Q: What surface does the binder cover on this target, a putative cysteine protease? The binder is a nanobody, and both chains are numbered sequentially, with no antibody numbering scheme.

Target: MVNLPVPYLSQNDNQNNPSGSCNVTSMAMVCKFLHPSRNFGKTNKSEQLEDFIYRDFLNRGLSRHNPHDMDEWFKLNKVASVFDGSATLEDIKAHLDRGYPVIIHGYFTAFGHIVVVTGYDETGLIINDPYGEYPYKNWNTGEGVHYSYDLINRTCNIDGIWAHFPFIED

Starting binder: EVQLQESGGGLVQAGGSLRLSCAASGSNFRIMVFGWYRQAPGKQREVVAVIDGEGDTDYVDSVKGRFTISRDNAKNTVYLQMNSLKPEDTAVYYCNVNSPPPRFINEWGKGTLVTVSS

A model of the two together, with the target as the first chain:
């Protein structure tokens, strides 16, 4: 059982595209966890980190929709990360066991959604979901929600899991 | 497998207009995310515009208000309407597609040259 204390961020209060900003919001949660004192070049203290990341993608000529550009953004901002378009649950658990969160894609919404895996137990993954708690019926927080392995396999693991594996280099 | 074919590039005078097309082959066009990128000589490739499966769009600031990305799901084609062209818009323009699971796709067209003369 792993349960990493990843700071929760909601996409629903973002200035930039709240309905479509799960990608940068998930990246911001990972950034805050791995590098809590780093500002990533954000100079406006009143701006949320995820709103800065949104603008910084465009300023760097990157698309927040492209997983290779997400990895490039991490590298340009000195966050070590590896993207695997076909990861396994075992890969994800091994990364969590090392003390690092994982960003994954899943069909929690019709066109796809991005969330942060913060831990696991015998029955599922523990997740910070920037949109809220699947199936999004109530006004429930997405902080530390438990998604069963059956749900994960149906929504995220159709032909391998689209996963980003951020970590700390020595 | 998705293949992309760009067309519509060419030489145009500053202030002019051009429409780029990107025809996509393959299935699942409706869920795919398309983008136009460009690369000027000696510069890194940069995003110009992106459109997702729901029709939501993003633009780099330098083209906002001048360029419009659109998609025609019936024709499996993505467009970039470029108005008020400037010499700094001169580049090779690339169509990109990525698709979330069940099968991750990240494919690029061969590019089409746009030259804007003063």
């Amino acid at each position: 059982m792993v349960n990493l204390p990843v700071p929760y961020l909601s996409q629903n209060d973002n200035q930039n595209n709240p309905s479509g900003s799960c990608n940068v919001t998930s990246m911001a949660m990972v950034c805050k966890f791995l590098h809590p004192s780093r500002n990533f070049g954000k100079t406006n203290k009143s701006e949320q980190l995820e709103d800065f990341i949104y603008r910084d993608f465009l300023n760097r000529g990157l698309s927040r929709h492209n997983p290779h550009d997400m990895d490039e953004w991490f590298k340009l901002n000195k966050v070590a990360s590896v993207f695997d378009g076909s990861a396994t649950l075992e890969d994800i658990k091994a990364h969590l066991d090392r003390g690092y969160p994982v960003i994954i894609h899943g069909y929690f919404t019709a066109f796809g959604h991005i969330v942060v895996v913060t831990g696991y137990d015998e029955t599922g993954l523990i997740i910070n979901d920037p949109y809220g708690e699947y199936p999004y019926k109530n006004w429930n927080t997405g902080e530390g929600v438990h998604y069963s392995y059956d749900l994960i396999n149906r929504t995220c693991n159709i032909d391998g899991i689209w996963a980003h594996f951020p970590f700390i280099e020595d | 497998e998705v293949q992309l074919q760009e067309s519509g590039g060419g030489l145009v005078q500053a202030g002019g207009s051009l429409r780029l097309s990107c025809a996509a082959s393959g299935s699942n066009f409706r869920i795919m995310v398309f983008g136009w990128y460009r690369q000027a000589p000696g510069k890194q490739r940069e995003v110009v515009a992106v459109i997702d499966g729901e029709g939501d769009t993003d633009y780099v600031d330098s083209v906002k208000g001048r360029f419009t990305i659109s998609r025609d799901n019936a024709k499996n084609t993505v467009y970039l309407q470029m108005n008020s062209l400037k010499p700094e818009d001169t580049a090779v323009y690339y169509c990109n597609v990525n698709s979330p699971p069940p099968r991750f796709i990240n494919e690029w067209g061969k590019g089409t040259l746009v030259t804007v003369s003063s």

A: Mostly loops. One patch of the target runs from Gly61 to His68, beside the helical Tyr54. Others include Asn17 to Gly20, His105 to Gly112, and Ile158 to Trp162. All structures and outcomes here are computed, and none is measured. Each variant is compared with the incumbent, the best design up to that point.

Q: The first variant combines E54R and R103H. The binder's Glu54, in CDR2, lies against the target's Phe111, while Arg103, in CDR3, has no lasting contact. What happens to binding?

A: Predicted binding increases, and this becomes the incumbent. Arg54 keeps the Phe111 contact and adds a hydrogen bond to the backbone of the target's Ser19, and His103 grazes the target's Asp159. Hydrogen bonds from the binder's Asp56 to Asn17 and from its Asn106 to His68 disappear. The new backbone bond may help, but this variant cannot divide the credit between the mutations.

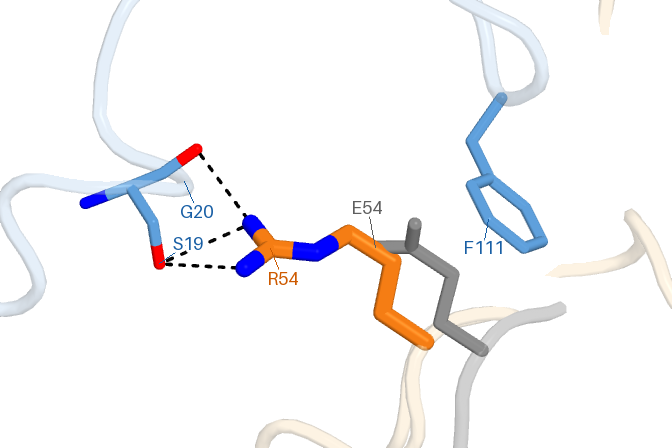
E54R near the target's Ser19, Gly20 and Phe111, with the old side chain gray, the new one orange and target residues blue. Each close-up shows one of several predicted models, with close polar atoms joined by dashes; the discussion ignores those that don't recur across predictions.

Q: R54V removes the arginine that touches the target's Ser19 and Phe111. Would it be a stronger or a weaker candidate?

A: Far weaker, the prediction suggests, with no reliable placement on the target. Valine is short and cannot donate a side-chain hydrogen bond, so it probably gives up the link to Ser19.

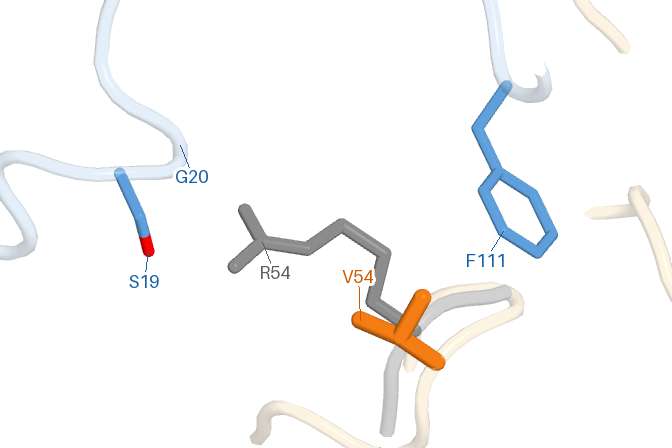
R54V with the target's Ser19, Gly20 and Phe111.

Q: Does R54D, putting an acid at that same Ser19 and Phe111 contact, make a better binder?

A: No, a much worse one in the prediction, and its position is uncertain. A carboxylate is a poor partner for backbone carbonyl oxygens, which are what arginine presumably reaches.

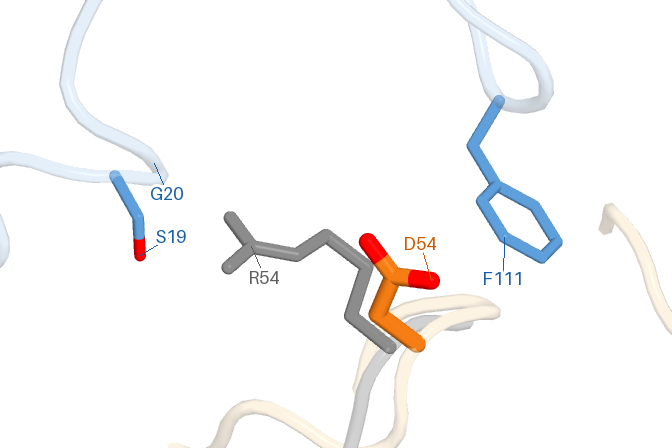
R54D beside the target's Ser19, Gly20 and Phe111.

Q: The binder's Asp58, in CDR2, hydrogen-bonds to and rests against the target's Tyr54, and forms a salt bridge with its Arg64. With D58Y, would the complex be more or less stable?

A: Less stable, as modelled, with no dependable arrangement of the two chains. A bulky, neutral tyrosine cannot make the salt bridge, a likely cost.

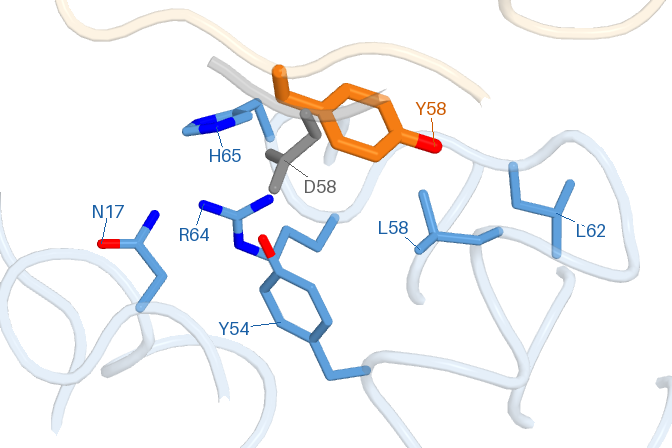
D58Y among the target's Asn17, Tyr54, Leu58, Leu62, Arg64 and His65.

Q: The binder's Pro102, in CDR3, sits against the target's Ile158, and Arg54 meets Ser19 and Phe111. True or false: R54V together with P102K strengthens binding.

A: False; predicted binding gets much weaker, and the docking is unresolved. R54V alone already causes a large drop, so all this shows about Lys102 is that it does not rescue the loss.

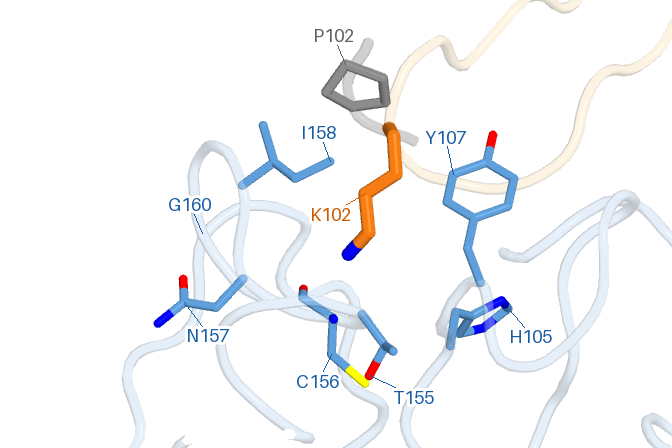
P102K with the target's His105, Tyr107, Thr155 to Ile158, and Gly160.

Q: The binder's Gly53, in CDR2, only brushes the target's Phe111. What happens to binding with G53A?

A: Computed binding decreases, and no clear binding mode emerges. So faint a contact does not explain it. Glycine may allow a backbone shape that positions the neighboring Arg54.

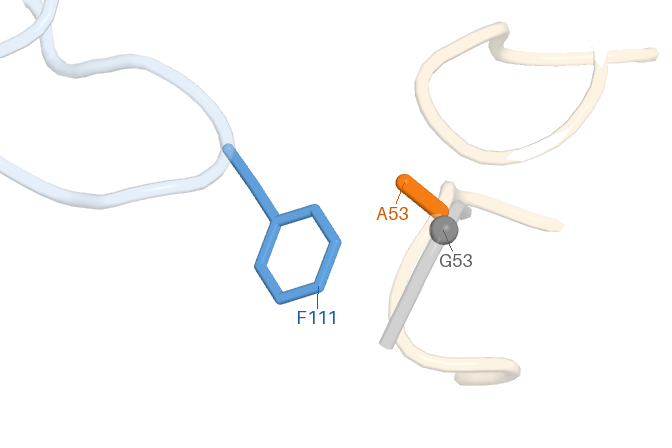
G53A next to the target's Phe111.

Q: R54Y puts an aromatic ring where the binder's arginine meets Phe111 and the Ser19 backbone. Is that a stronger or a weaker candidate?

A: Much weaker, by prediction, and it cannot be placed with confidence. Tyrosine could in principle stack on phenylalanine, but its rigid ring and single hydroxyl apparently cannot substitute for a flexible, positively charged donor.

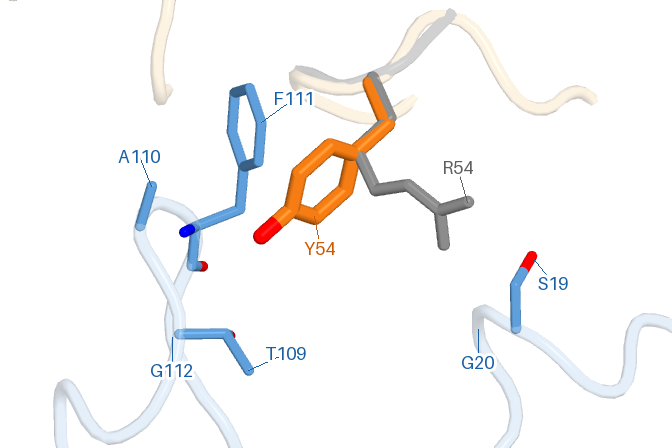
R54Y laid onto the earlier design's pose, with the target's Ser19, Gly20 and Thr109 to Gly112.

Q: In CDR3, the binder's Ser99 skims the target's Trp162, and Phe104 nestles against Pro67, His68 and Trp162. Do S99Q and F104V together make a better binder?

A: No, the prediction is far worse, without a trustworthy complex. Shrinking Phe104 plausibly empties a space between those rings, but the larger Gln99 could also disturb the loop. Neither mutation is isolated.

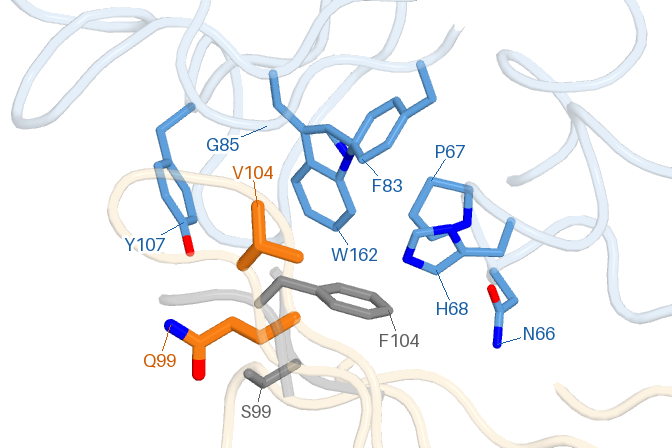
F104V and S99Q with the target's Asn66, Pro67, His68, Phe83, Gly85, Tyr107 and Trp162.

Q: R54E and D58E alter both the binder's contact with Ser19 and Phe111 and its contact with the target's Tyr54 and Arg64. Would the complex be more or less stable?

A: Less stable, in the computation, and its geometry is uncertain. Glu58 keeps the negative charge with a longer reach, but its effect cannot be separated here from the loss of Arg54.

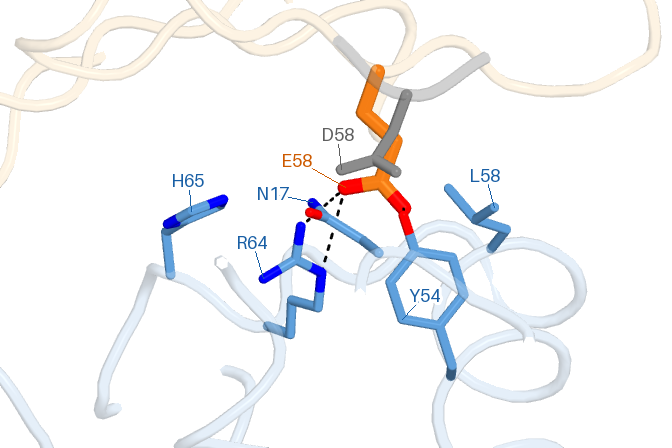
D58E with the target's Asn17, Tyr54, Leu58, Arg64 and His65.

Q: True or false: R54E alone, restoring the original glutamate in place of the arginine at Ser19 and Phe111, strengthens binding.

A: False; modelled binding gets far weaker, with no settled placement. His103 is still present, so this isolates the value of Arg54, probably its ability to donate hydrogen bonds. The drop is larger than with D58E included, so Glu58 is not shown to be harmful.

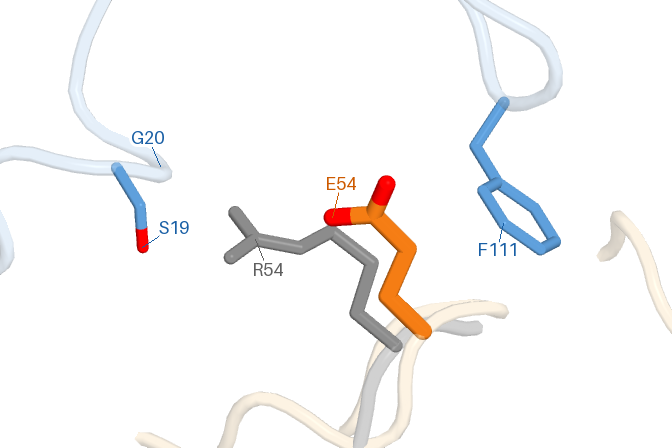
R54E facing the target's Ser19, Gly20 and Phe111.

Q: R54M keeps a long, flexible chain where the binder's arginine touches Phe111 and bonds to Ser19. What happens to binding?

A: Expected binding decreases sharply, and the orientation is undetermined. Methionine resembles arginine's stalk but lacks its charged tip. Since valine, aspartate, tyrosine and glutamate also fare badly, that tip appears to be what counts.

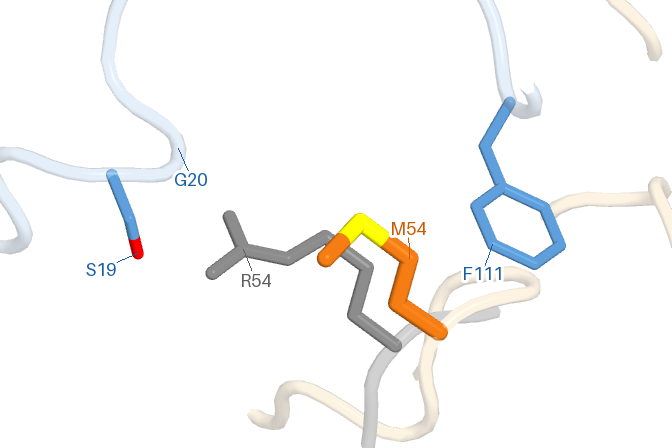
R54M alongside the target's Ser19, Gly20 and Phe111.

Q: The binder's His103 makes only glancing contact with the target's Asp159. Would H103I be a stronger or a weaker candidate?

A: Weaker, the prediction indicates, with no firm picture of the interface. The contacts say little about why. A branched, nonpolar residue may suit the nearby acid or the loop's shape less well.

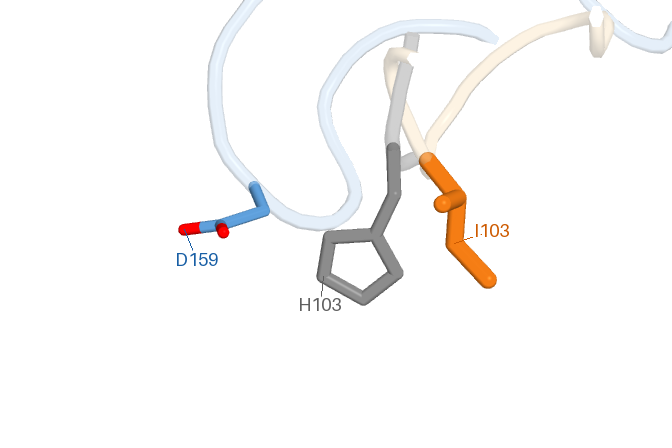
H103I near the target's Asp159.

Q: The binder's Asp52, in CDR2, lightly touches the target's His65. Does D52G make a better binder?

A: No, a worse one as computed, and the docking is unreliable. That light touch seems too little to account for it; removing the side chain may loosen the loop carrying Arg54.

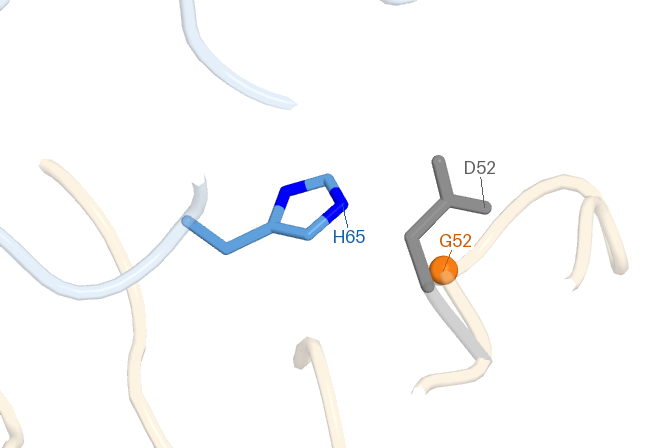
D52G beside the target's His65.

Q: The binder's Pro101, in CDR3, lies against the target's His105 and Trp162, and its backbone hydrogen-bonds to Tyr107. With P101D, would the complex be more or less stable?

A: About equally stable, in the prediction, so the incumbent stays. Asp101 rests on Tyr107 without the proline's other interactions. The binder gains hydrogen bonds from Asp56 to Asn17 and from Asn96 to Asn66, and His103 settles against Asp159. Meanwhile its Asn98 loses contact with Asn66, and Pro102 with Ile158. The gains and losses seem to cancel.

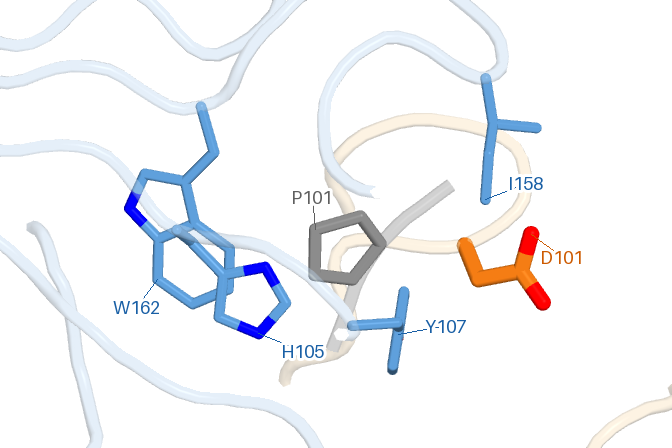
P101D with the target's His105, Tyr107, Ile158 and Trp162.

Q: The binder's Asn98, in CDR3, leans on the target's Asn66. True or false: N98H strengthens binding.

A: True, predicted binding improves greatly, making this the incumbent. His98 contacts the target's His65 as well as Asn66, and hydrogen-bonds to Ser63. The binder's Asp52 now sits against His65, and Pro101 trades packing on His105 for Tyr107. The larger side chain probably fills the space along this target loop better, though the hydrogen bond could contribute too.

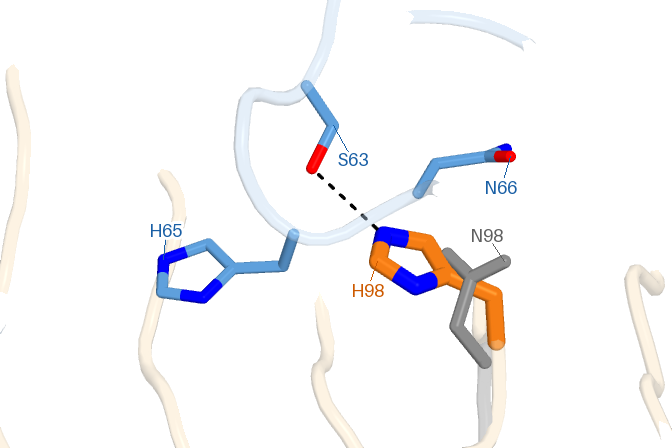
N98H with the target's Ser63, His65 and Asn66.

Q: The binder's Thr57, in CDR2, makes a backbone hydrogen bond to the target's Asn17. What happens to binding with T57S?

A: Predicted binding stays put, and the mutation is not carried forward. Ser57 keeps only a faint contact with Asn17. Neither the threonine's methyl group nor that bond appears decisive.

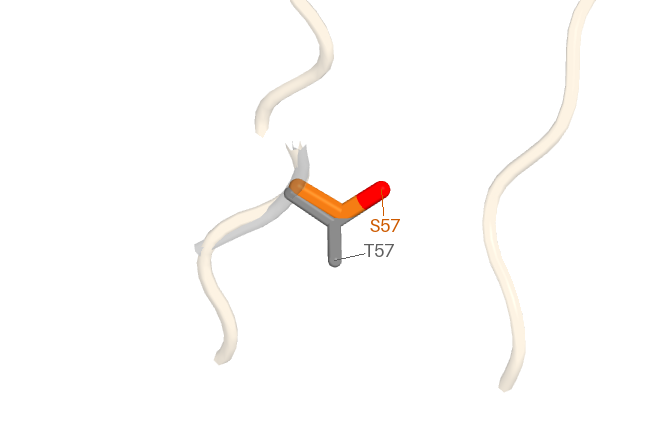
T57S, with no target residue close enough to be drawn.

Q: H98L replaces the binder's histidine that bonds to Ser63 and lies against His65 and Asn66. Would it be a stronger or a weaker candidate?

A: Stronger, according to the prediction, and it becomes the incumbent. Leu98 keeps the contacts with His65 and Asn66 but has no bond to Ser63. Since histidine beats asparagine and leucine beats histidine, a close fit likely matters more here than hydrogen bonding. Leucine also has no polar groups to strip of water.

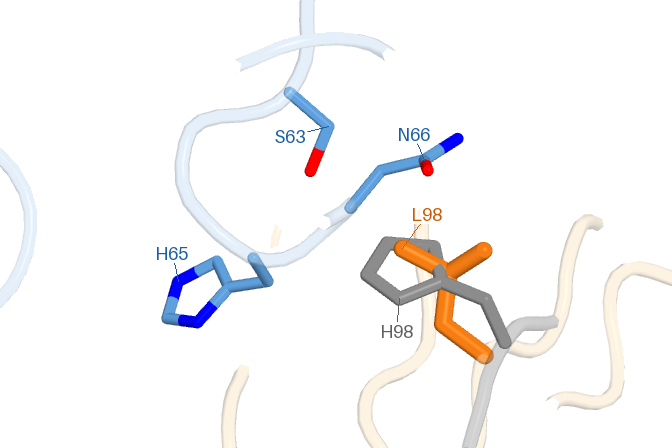
H98L with the target's Ser63, His65 and Asn66.

Q: Which design is best overall?

A: That last one, carrying E54R, N98L and R103H relative to the start. It is predicted to bind far better than the starting nanobody, with a confidently modelled interface.

Final binder: EVQLQESGGGLVQAGGSLRLSCAASGSNFRIMVFGWYRQAPGKQREVVAVIDGRGDTDYVDSVKGRFTISRDNAKNTVYLQMNSLKPEDTAVYYCNVLSPPPHFINEWGKGTLVTVSS

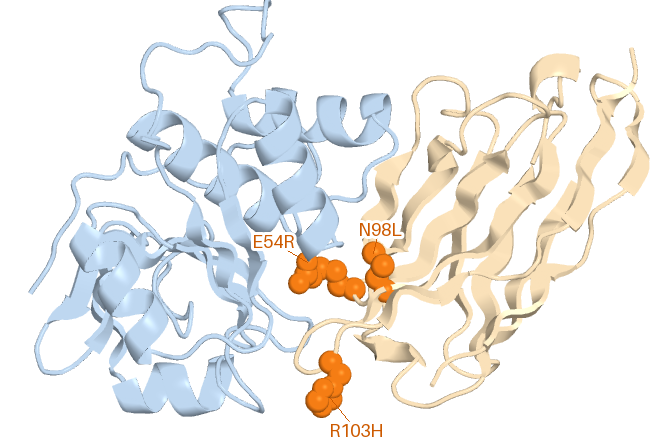
The whole final complex, with the target pale blue, the binder pale orange and side chains that differ from the start as orange spheres.

Q: What does this target want from a binder?

A: In CDR2, the predictions favor arginine at binder position 54, which in the final design lies on Phe111 and bonds to the backbones of Ser19 and Gly112. They disfavor every acidic, nonpolar or aromatic replacement tried there. They favor aspartate over tyrosine at 58, where the acid pairs with the target's Arg64 and bonds to its Tyr54 and Asn17. They also favor keeping the binder's Asp52 and Gly53, perhaps for loop shape.

In CDR3, they favor a side chain at 98 that fits against the target's His65 and Asn66, with leucine the best tried, and histidine over isoleucine at 103, beside Asp159. The binder's Pro100 to Pro102 cover Tyr107, Ile158 and Trp162, while Phe104 meets Asn66, Pro67, His68 and Trp162. Keeping a large ring at 104 looks prudent, although it changes only alongside Ser99. Positions 57 and 101 tolerate the substitutions tried. Above all, the predictions favor close packing against the target's His65 loop and a long, positively charged donor beside Phe111.